Biochemist: Let's begin with the surface the binder covers. The target is the YgjP-like metallopeptidase domain-containing protein from candidate division MSBL1, and the chain shown may be only one domain of it. The covered face combines an exposed strand, a lysine-bearing helix, basic loops and an aromatic residue at the chain's tail. The binder is a 79-residue minibinder, rich in acidic residues.
Target sequence: MKKTELLGEDIEYTVRRSSKATIPRVDVSMDGVRAVIPEGSDKDPEGLLQEKAIQVIKSKKKFDRYREEIPKRKFQEGEFFPYLGEEHNVAVSSEHSDRKVEGEKLILPADEVKDTSIKRELEKLYREKAREIIEEILERYEDLRIEYKRIKLKNQKTRWASCSSRQNLNFNWRIAMAPKDIIEYVVVHELVHLEESNHSKRFWTKVSSILPDYKERAKWLKDHSPKLVFSEEDYTSSSW
Starting binder, the first incumbent: MVEQIEADVDPDDAVLAGRVEDEEDGDSRAVYVFEDGDDYVVVVQDYDEDDGATKRTYRVSEEDLADFLFDLLYPRIDR

Co-folded model of the target and the binder:
């Protein structure tokens, strides 16, 4: 790990020599800052960073903020996880046969936890609750007369939701961690996609007519997405 | 600058590639990055059981590349 100073900021970076690259570049990612130098090039990696200092610093601050805001989850009894935007306490219980949310507790049956894990049982709880909440919201909007085939809860790591060509509404189960009005926005967004396949003016006009404050809800989702991370390994399973 | 385009590329020429896979659902996203003068071409290949393999291609400026790649790997409502 090497160090340099860019615009008053101390920056750690690595150097990679690449046989495929023909242009020196700086990669900024969740893994940090990497200077990529073509094989046979005499380009100075520190000089490269200095040339691109403004964009390197801008991108690094974004990734640093995201990394720092992702909760360090241990999947332990007593740990806090969000549900509908509020912190809840994970509880393992020998007196419950079903997963449930009760008060500010996420209750997991002890026998199921022994057979699997807190992590797996908590995922099952979120999947069950996400389906319940999404179905409740869809029922509220039945008067829109927008038809869909079914809903699916999926492990969509790169999307909150999607509308397929088969008219299935797919939802990332992790959305159950968000406030209910944010979940409502995601559901309405996908319902409107059944009538408007792209994000045209007609699409946003329809969304706005249903949820006049959709921009605030969309902003919340963008700003708070790190809080909705279930497991840090969801992002470390990506390879670059 | 991020602009959706049509382009043919050879994946073996990618200078950067990444994948996100969900083994339980069989969904995946592959991202390939190619040099294009001072810019980059980014190919996004998604797979799911309903739509099969789909592809989107973008021209992305150097200054926007890191942010664009970040947005592809973390959940967004409209990506």
């Amino acid at each position: 790990m090497k160090k340099t100073e860019l615009l008053g900021e101390d920056i750690e970076y690595t150097v990679r020599r690449s046989s495929k690259a023909t242009i020196p570049r700086v990669d900024v990612s969740m893994d940090g800052v990497r200077a990529v130098i073509p094989e046979g090039s005499d380009k100075d990696p520190e000089g490269l960073l200095q040339e691109k200092a403004i964009q390197v610093i801008k991108s690094k601050k974004k990734f640093d903020r995201y990394r720092e805001e992702i909760p360090k989850r241990k999947f332990q009894e007593g740990e806090f996880f969000p549900y509908l935007g509020e912190e809840h306490n994970v509880a393992v219980s020998s007196e419950h046969s079903d997963r449930k949310v009760e008060g500010e507790k996420l209750i997991l049956p002890a026998d199921e936890v022994k057979d699997t894990s807190i992590k797996r049982e908590l995922e099952k709880l979120y999947r069950e609750k996400a389906r319940e909440i999404i179905e409740e919201i869809l029922e509220r909007y039945e008067d829109l007369r927008i038809e869909y085939k079914r809903i699916k809860l999926k492990n969509q790591k790169t999307r909150w939701a999607s509308c397929s060509s088969r008219q299935n509404l797919n939802f990332n189960w992790r959305i159950a961690m968000a406030p209910k009005d944010i979940i409502e926005y995601v559901v309405v967004h996908e319902l409107v996609h059944l009538e408007e396949s792209n994000h045209s003016k007609r699409f946003w006009t329809k969304v706005s007519s249903i949820l006049p404050d959709y921009k605030e809800r969309a902003k919340w989702l963008k700003d708070h997405s790190p809080k909705l991370v279930f497991s840090e390994e969801d992002y470390t399973s990506s390879s670059w | 600058m991020v602009e959706q385009i049509e382009a043919d590329v050879d994946p073996d020429d990618a200078v950067l590639a990444g994948r996100v896979e969900d083994e339980e659902d069989g969904d995946s996203r592959a991202v390939y990055v190619f040099e294009d003068g001072d810019d980059y071409v980014v190919v996004v290949q998604d797979y799911d059981e309903d739509d099969g393999a789909t592809k989107r291609t973008y021209r992305v400026s150097e200054e926007d590349l890191a942010d664009f790649l970040f947005d592809l790997l973390y959940p967004r409502i409209d990506r």

Structural biologist: Structures and binding outcomes alike are computed here, not measured at the bench. In the starting model, the binder's second strand runs near target residues Arg25 and Trp240, and its helix lies over Lys62, Phe63 and Tyr66. Binder acids face target bases: Asp50 pairs with Lys152, Asp27 with Lys154 and Asp46 with Arg159. The binder's C-terminal loop sits around target Trp160 and Tyr235.

Biochemist: The first mutation is in that second strand. Consider Arg19→Asp. Does it raise, lower or preserve binding to the target?

Structural biologist: It is predicted to preserve it, so the incumbent stays. Arg19 pairs backbone to backbone with target Ser239, and Asp19 keeps that pairing. A bond made by the backbone probably depends little on which side chain is attached, even when its charge flips. Elsewhere, binder Arg79 loses a backbone hydrogen bond to target Arg159.

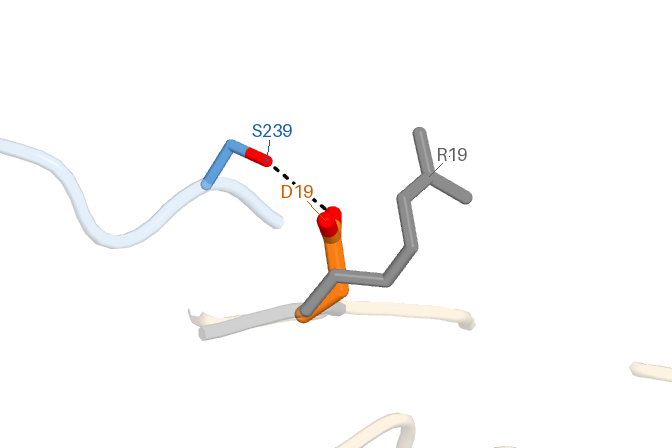
Close-up of Arg19→Asp, with the old side chain in gray, the new one in orange and target Ser239 in blue. Dashes in these pictures mark polar contacts in a single prediction; a bond that most other predictions lack is treated as absent in the text.

Biochemist: Next is a loop residue near the N-terminus. Predict the outcome of Val9→Pro on complex formation with the target.

Structural biologist: Complex formation is predicted to be unaffected, and the incumbent stays. Neither Val9 nor Pro9 has a lasting contact with the target, which probably explains the small effect. At a distance, Asp50 gains a backbone bond to target Arg166, while Glu62 leaves Lys52 and Arg79 again loses its bond to Arg159.

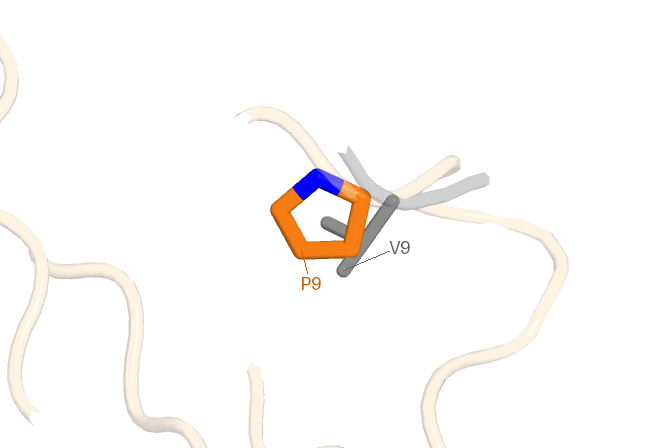
Close-up of Val9→Pro, where no target residue is close enough to be drawn.

Biochemist: Asp50 sits in a binder loop, facing target Lys152. Should Asp50→Arg go into the affinity-maturation round?

Structural biologist: No; it is predicted to weaken binding, and the incumbent stays. Asp50 forms a salt bridge with Lys152, hydrogen bonds with Ser164 and Asn168, and touches Ser164 and Arg166. Arg50 settles instead against Cys163, Ser164, Ser165 and Ser197, and its side chain bonds to the backbone of His193. The likely problem is charge: a positive side chain cannot pair with a lysine. The whole pose also shifts, and Leu16 loses its contact with target Trp240.

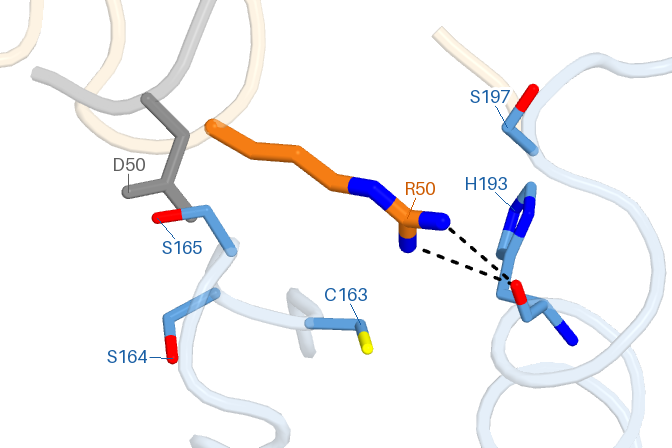
Close-up of Asp50→Arg, the old binder laid onto the new pose, with target Cys163, Ser164, Ser165, His193 and Ser197.

Biochemist: The same position, then, with a neutral side chain of similar size. Briefly: Asp50→Asn and binding?

Structural biologist: Impairs it, by a large margin in the prediction, so the incumbent stays. Asn50 has no lasting contact with the target, and the salt bridge to Lys152 and the bonds to Ser164 and Asn168 all disappear. Asparagine is polar but uncharged, so the missing negative charge is the plausible common fault of both replacements. The pose shifts here too: Val15 gives up its backbone bond to target Arg25 and moves onto Lys52.

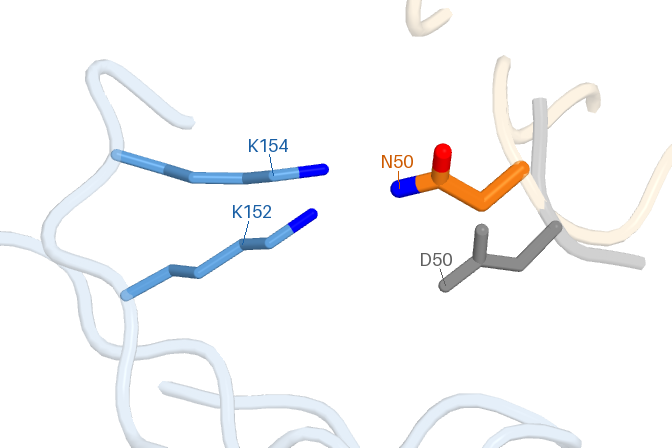
Close-up of Asp50→Asn, the old binder laid onto the new pose, with target Lys152 and Lys154.

Biochemist: Arg29 is in the binder's third strand, beside target Thr158 and close to the like-charged Arg159. What happens to binding of the target when the binder carries Arg29→Ala?

Structural biologist: Binding probably deteriorates, according to the model, and the incumbent stays. Arg29 rests on Thr158, whereas Ala29 makes only marginal contact there. Losing the long side chain's contact seems to cost more than removing the nearby like charge gives back. Other changes may contribute: the salt bridges from Glu24 to Arg127 and from Asp71 to Lys62 vanish, although Tyr74 gains contact with Ser225.

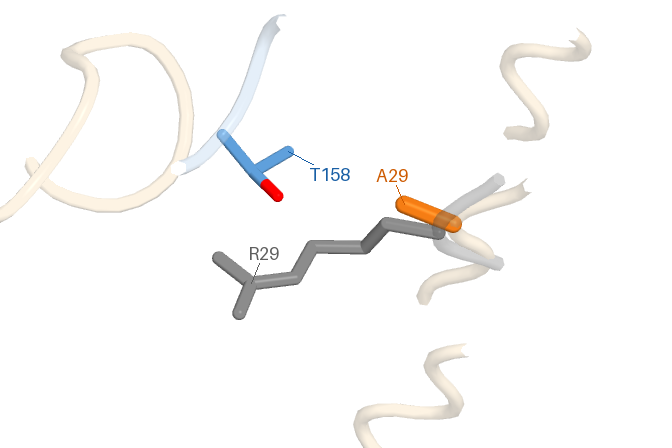
Close-up of Arg29→Ala, the old binder laid onto the new pose, with target Thr158.

Biochemist: Now the binder's helix, where Leu69 lies against target Trp240. Describe the binding consequence of the Leu69→Tyr variant.

Structural biologist: Improvement, as predicted, and Tyr69 is carried forward in a new incumbent. The side chain leaves Trp240, lies against Phe63 and hydrogen-bonds to the backbone of Val28. Tyrosine plausibly suits this spot because it offers both an aromatic ring and a polar hydroxyl. The pose shifts as well, so the local contacts may not be the whole story. Leu16 moves from Trp240 to Val28, Arg19 takes up contact with Trp240, and Tyr40 bonds to Gln55, while Asp12 and Val15 lose backbone bonds.

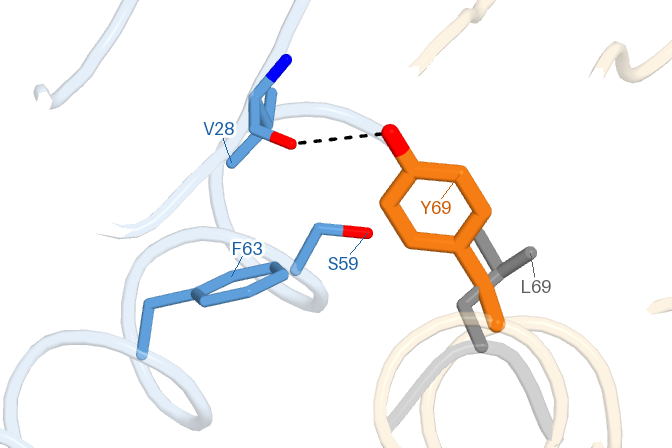
Close-up of Leu69→Tyr, the old binder laid onto the new pose, with target Val28, Ser59 and Phe63.

Biochemist: Arg19 now has a different neighbour, so this mutation returns on the Tyr69 incumbent. Consider Arg19→Asp. Does it raise, lower or preserve binding?

Structural biologist: It is predicted to preserve binding once more, and the incumbent stays. Arg19 lies against Trp240 in this pose, while Asp19 has no lasting contact. The arginine's contact is therefore probably worth little by itself. Asp67 gains contact with Lys62, and Tyr40 loses its bond to Gln55.

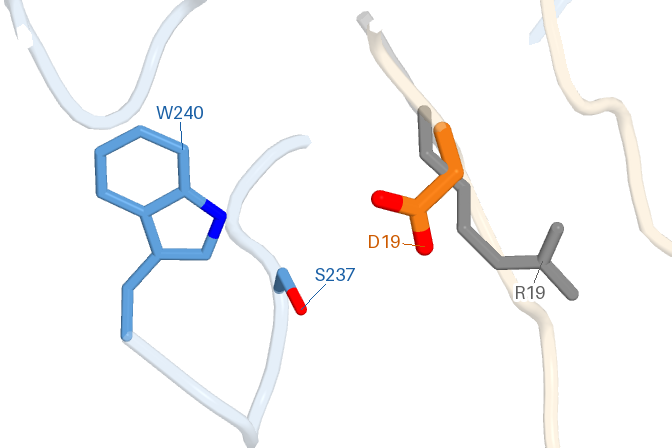
Close-up of Arg19→Asp in the later incumbent, with target Ser237 and Trp240.

Biochemist: Asp78 is near the C-terminus, at the edge of target His189 and His199. Predict the outcome of Asp78→Asn on complex formation with the target.

Structural biologist: The prediction leaves complex formation unaffected, and the incumbent stays. Asp78 only grazes the two histidines; Asn78 lies against Trp204 instead. With so little contact at the start, there is probably little to lose by removing the charge. Next door, Pro75 exchanges Tyr235 for Thr158.

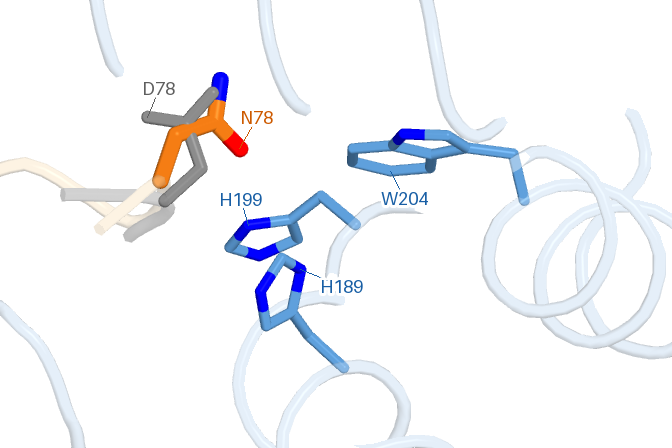
Close-up of Asp78→Asn, with target His189, His199 and Trp204.

Biochemist: Val20, in the second strand, touches target Lys157 and Thr158. Should Val20→Tyr go into the affinity-maturation round?

Structural biologist: Optional; predicted binding seems unaffected, and the incumbent stays. Tyr20 touches the same two residues as Val20 did. The larger aromatic side chain reaches no new partner, which may be why it brings no benefit. Leu65 does gain contact with Gln55.

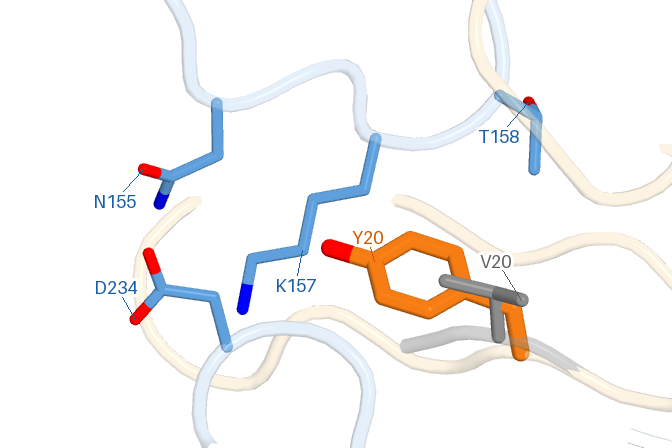
Close-up of Val20→Tyr, with target Asn155, Lys157, Thr158 and Asp234.

Biochemist: Arg76 is in the C-terminal loop, its backbone paired with target Thr158 and Trp160 and its side chain near Lys222. Briefly: Arg76→Trp and binding?

Structural biologist: No effect is predicted, and the incumbent stays. Both backbone pairings survive, and Trp76 touches Leu221 as well as Lys222. The preserved backbone bonds probably matter more here than the identity of the side chain. Asp78 also gains contact with Trp204.

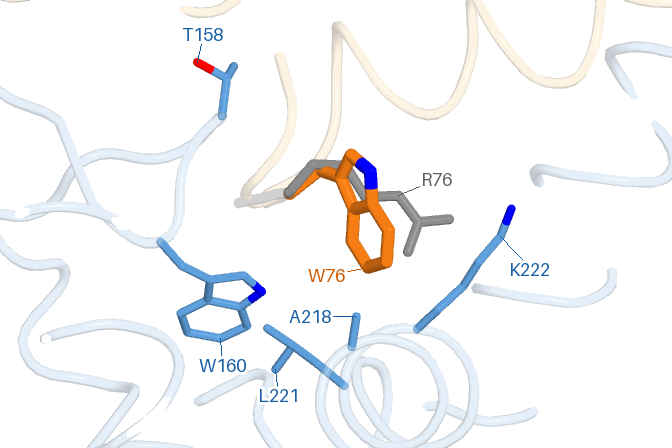
Close-up of Arg76→Trp, with target Thr158, Trp160, Ala218, Leu221 and Lys222.

Biochemist: Glu21 is in the second strand, with a backbone bond to target Lys157 and a side-chain bond to Ser238. What happens to binding of the target when the binder carries Glu21→Gln?

Structural biologist: Binding probably stays level, in the model's view, and the incumbent stays. Gln21 keeps the backbone bond to Lys157 but loses the one to Ser238. That side-chain bond is apparently dispensable, and the negative charge has no basic partner listed here. Leu65 picks up contact with Gln55.

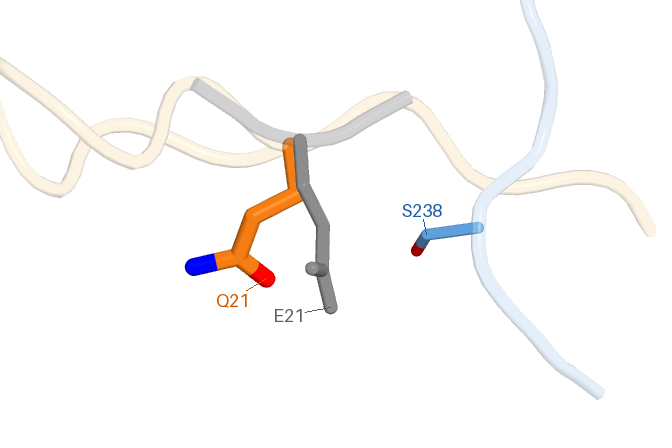
Close-up of Glu21→Gln, with target Ser238.

Biochemist: Asp12 begins the second strand, at the fringe of target Ile23. Describe the binding consequence of the Asp12→Ala variant.

Structural biologist: None, by prediction, and the incumbent stays. Ala12 looks better connected: it touches Thr22 and gains backbone hydrogen bonds with it. Tyr40 loses its bond to Gln55, which may offset part of that, but the contacts don't settle why the gain fails to show.

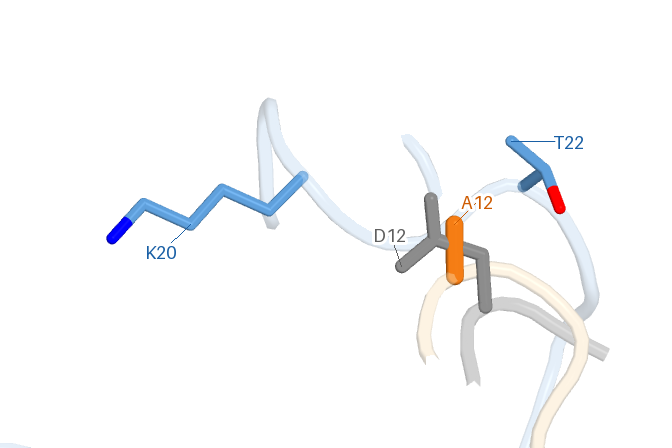
Close-up of Asp12→Ala, with target Lys20 and Thr22.

Biochemist: Asp48 is in the fourth strand, just within reach of target Lys154. Consider Asp48→Ser. Does it raise, lower or preserve binding?

Structural biologist: It is predicted to preserve it, and the incumbent stays. Asp48 has only a slight contact with Lys154, and Ser48 has none that lasts. An acid near a lysine probably counts for little unless the two truly pair. Tyr74 gains hydrogen bonds to Tyr66 and the backbone of Ser225, plus contact with Val229, without a visible benefit.

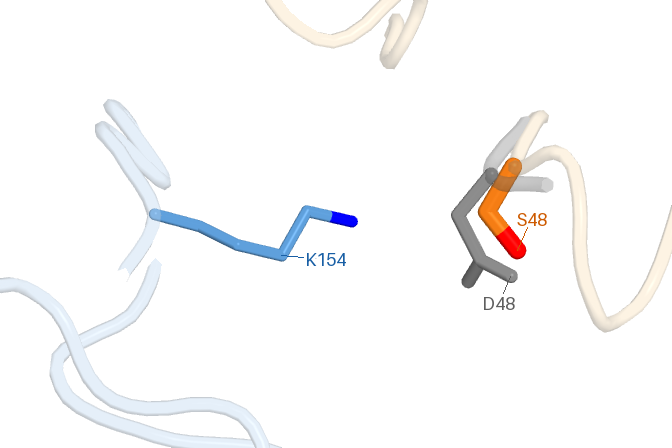
Close-up of Asp48→Ser, with target Lys154.

Biochemist: Ala17 is in the middle of the second strand, against target Arg25 and Trp240. Predict the outcome of Ala17→Gly on complex formation with the target.

Structural biologist: Complex formation is predicted to be favoured, and Gly17 joins Tyr69 in the new incumbent. Ala17's side-chain contacts give way to a backbone-to-backbone pairing with Val26. Having no side chain, glycine may let the two strands come together more easily. Asp13 also gains a salt bridge with Lys43 and contact with Pro24, though it now sits near the like-charged Glu51. Tyr40 loses its bond to Gln55.

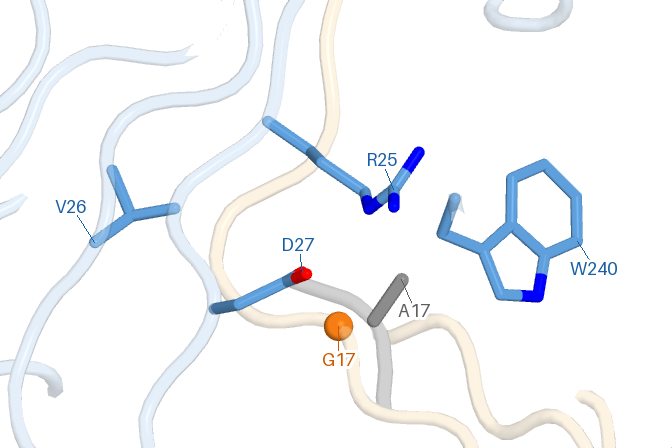
Close-up of Ala17→Gly, with target Arg25, Val26, Asp27 and Trp240.

Biochemist: Ala14 is in the same strand, touching target Arg25 and paired through its backbone with Pro24. Should Ala14→Leu go into the affinity-maturation round?

Structural biologist: Optional; binding seems unaffected in the prediction, and the incumbent stays. Leu14 adds contact with Ile23, keeps Arg25 and exchanges the Pro24 pairing for a backbone bond to Lys52. The extra greasy contact is probably offset by what Asp13 loses, namely its salt bridge with Lys43 and its contact with Pro24. Tyr40 regains its bond to Gln55.

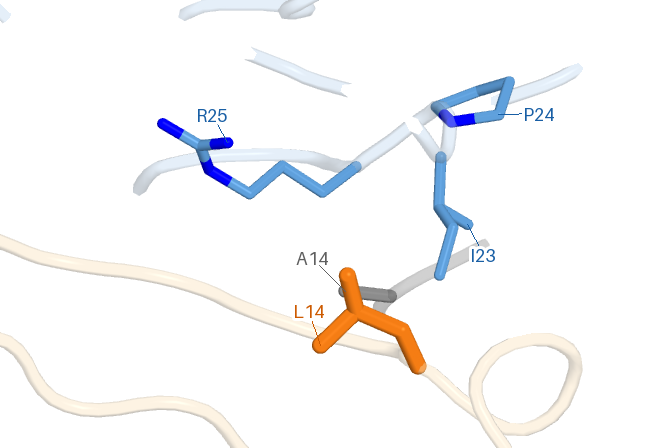
Close-up of Ala14→Leu, with target Ile23, Pro24 and Arg25.

Biochemist: Tyr74 follows the helix, in the loop, and lies against target Tyr66 and Tyr235. Briefly: Tyr74→Ile and binding?

Structural biologist: Improves it, the model predicts, and Ile74 is carried forward with Gly17 and Tyr69. Ile74 keeps Tyr66 but gives up Tyr235, so its own contacts don't explain the gain. Changes elsewhere may help: Val15 gains a backbone pairing with Val26, Ala14 reaches Ile23, and Ala66 reaches Lys62. Against that, Asp13 loses Lys43 and Pro24, and Ala14 loses its Pro24 pairing.

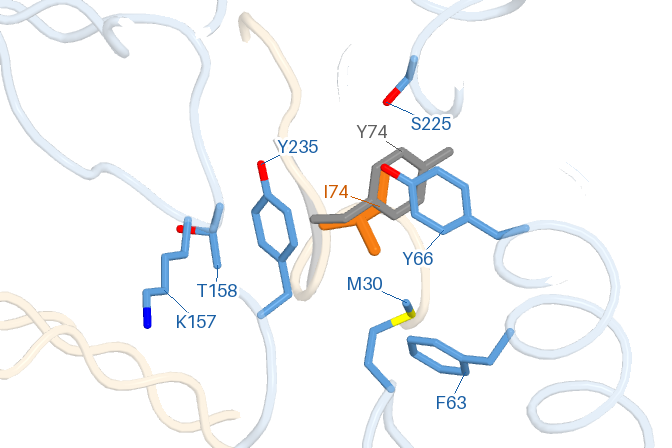
Close-up of Tyr74→Ile, with target Met30, Phe63, Tyr66, Lys157, Thr158, Ser225 and Tyr235.

Biochemist: Glu21 comes up again, now on the incumbent with all three changes. What happens to binding of the target when the binder carries Glu21→Gln?

Structural biologist: Binding probably stays level in the prediction, and the incumbent stays. As before, Gln21 retains the backbone bond to Lys157 and drops the side-chain bond to Ser238. The same result in two backgrounds strengthens the inference that this bond adds little.

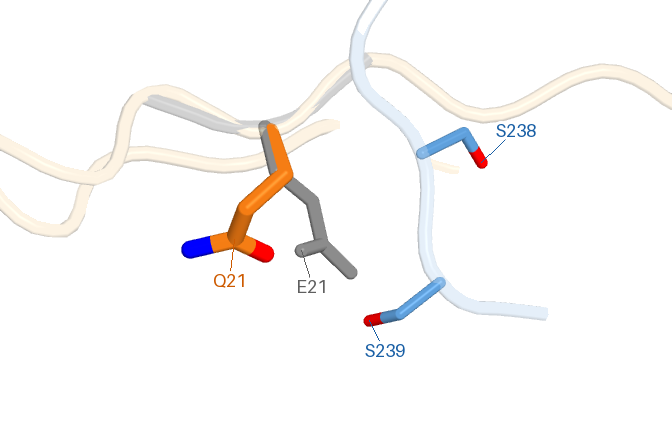
Close-up of Glu21→Gln in the later incumbent, with target Ser238 and Ser239.

Biochemist: Asp46 is in the fourth strand, in a salt bridge with target Arg159. Describe the binding consequence of the Asp46→Glu variant.

Structural biologist: None, as predicted, and the incumbent stays. Glu46 makes the same salt bridge with Arg159. Both side chains are acidic, so the slightly longer one probably does the same job.

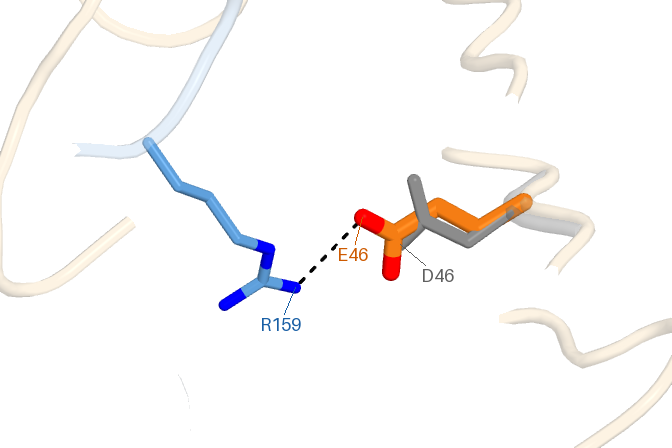
Close-up of Asp46→Glu, with target Arg159.

Biochemist: Which design is the overall best, then?

Structural biologist: The incumbent that stands after this last step: the starting binder with Ala17→Gly, Leu69→Tyr and Tyr74→Ile. It is predicted to bind far better than the start, and its modelled interface is confident. Whether it binds in reality is unknown.
Final binder: MVEQIEADVDPDDAVLGGRVEDEEDGDSRAVYVFEDGDDYVVVVQDYDEDDGATKRTYRVSEEDLADFYFDLLIPRIDR

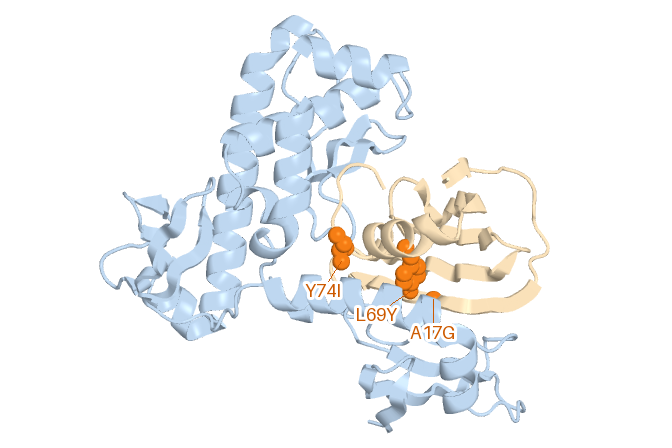
The whole final complex, with the target in pale blue, the binder in pale orange and the side chains that differ from the start as orange spheres.

Biochemist: What does this target want from a binder?

Structural biologist: The predictions favor an acid at position 50, facing target Lys152. Both a neutral and a positive replacement lose there, so avoid removing that negative charge. They also favor keeping a long side chain at position 29, beside Thr158; alanine is the only alternative tried, so the need for arginine itself is unproven. Both positions were tested only in the starting background.

On the helix, position 69 favors tyrosine, which can meet Phe63 and bond to the backbone of Val28, although a shift in pose came with it. In the second strand, position 17 favors glycine, next to the target strand around Val26. Position 74 favors isoleucine over tyrosine, for reasons the contacts leave open.

Biochemist: And where is there freedom?

Structural biologist: Positions 9, 12, 14, 20, 48, 76 and 78 each accept the one change tried, and 19 and 21 accept theirs in two backgrounds. Position 46 accepts a longer acid, but nothing uncharged was tested there. The other acids facing lysines, such as Asp27 with Lys154 and Asp67 with Lys62, look sensible on this basic surface, yet no step tests them.

The broader lesson is to avoid counting contacts as if they were all equal. Several mutations gain a contact without any predicted benefit, and Ile74 loses one and still comes out ahead. The predictions favor a well-placed charge, a backbone free to pair with the target's strand, and an aromatic side chain with a polar group on the helix.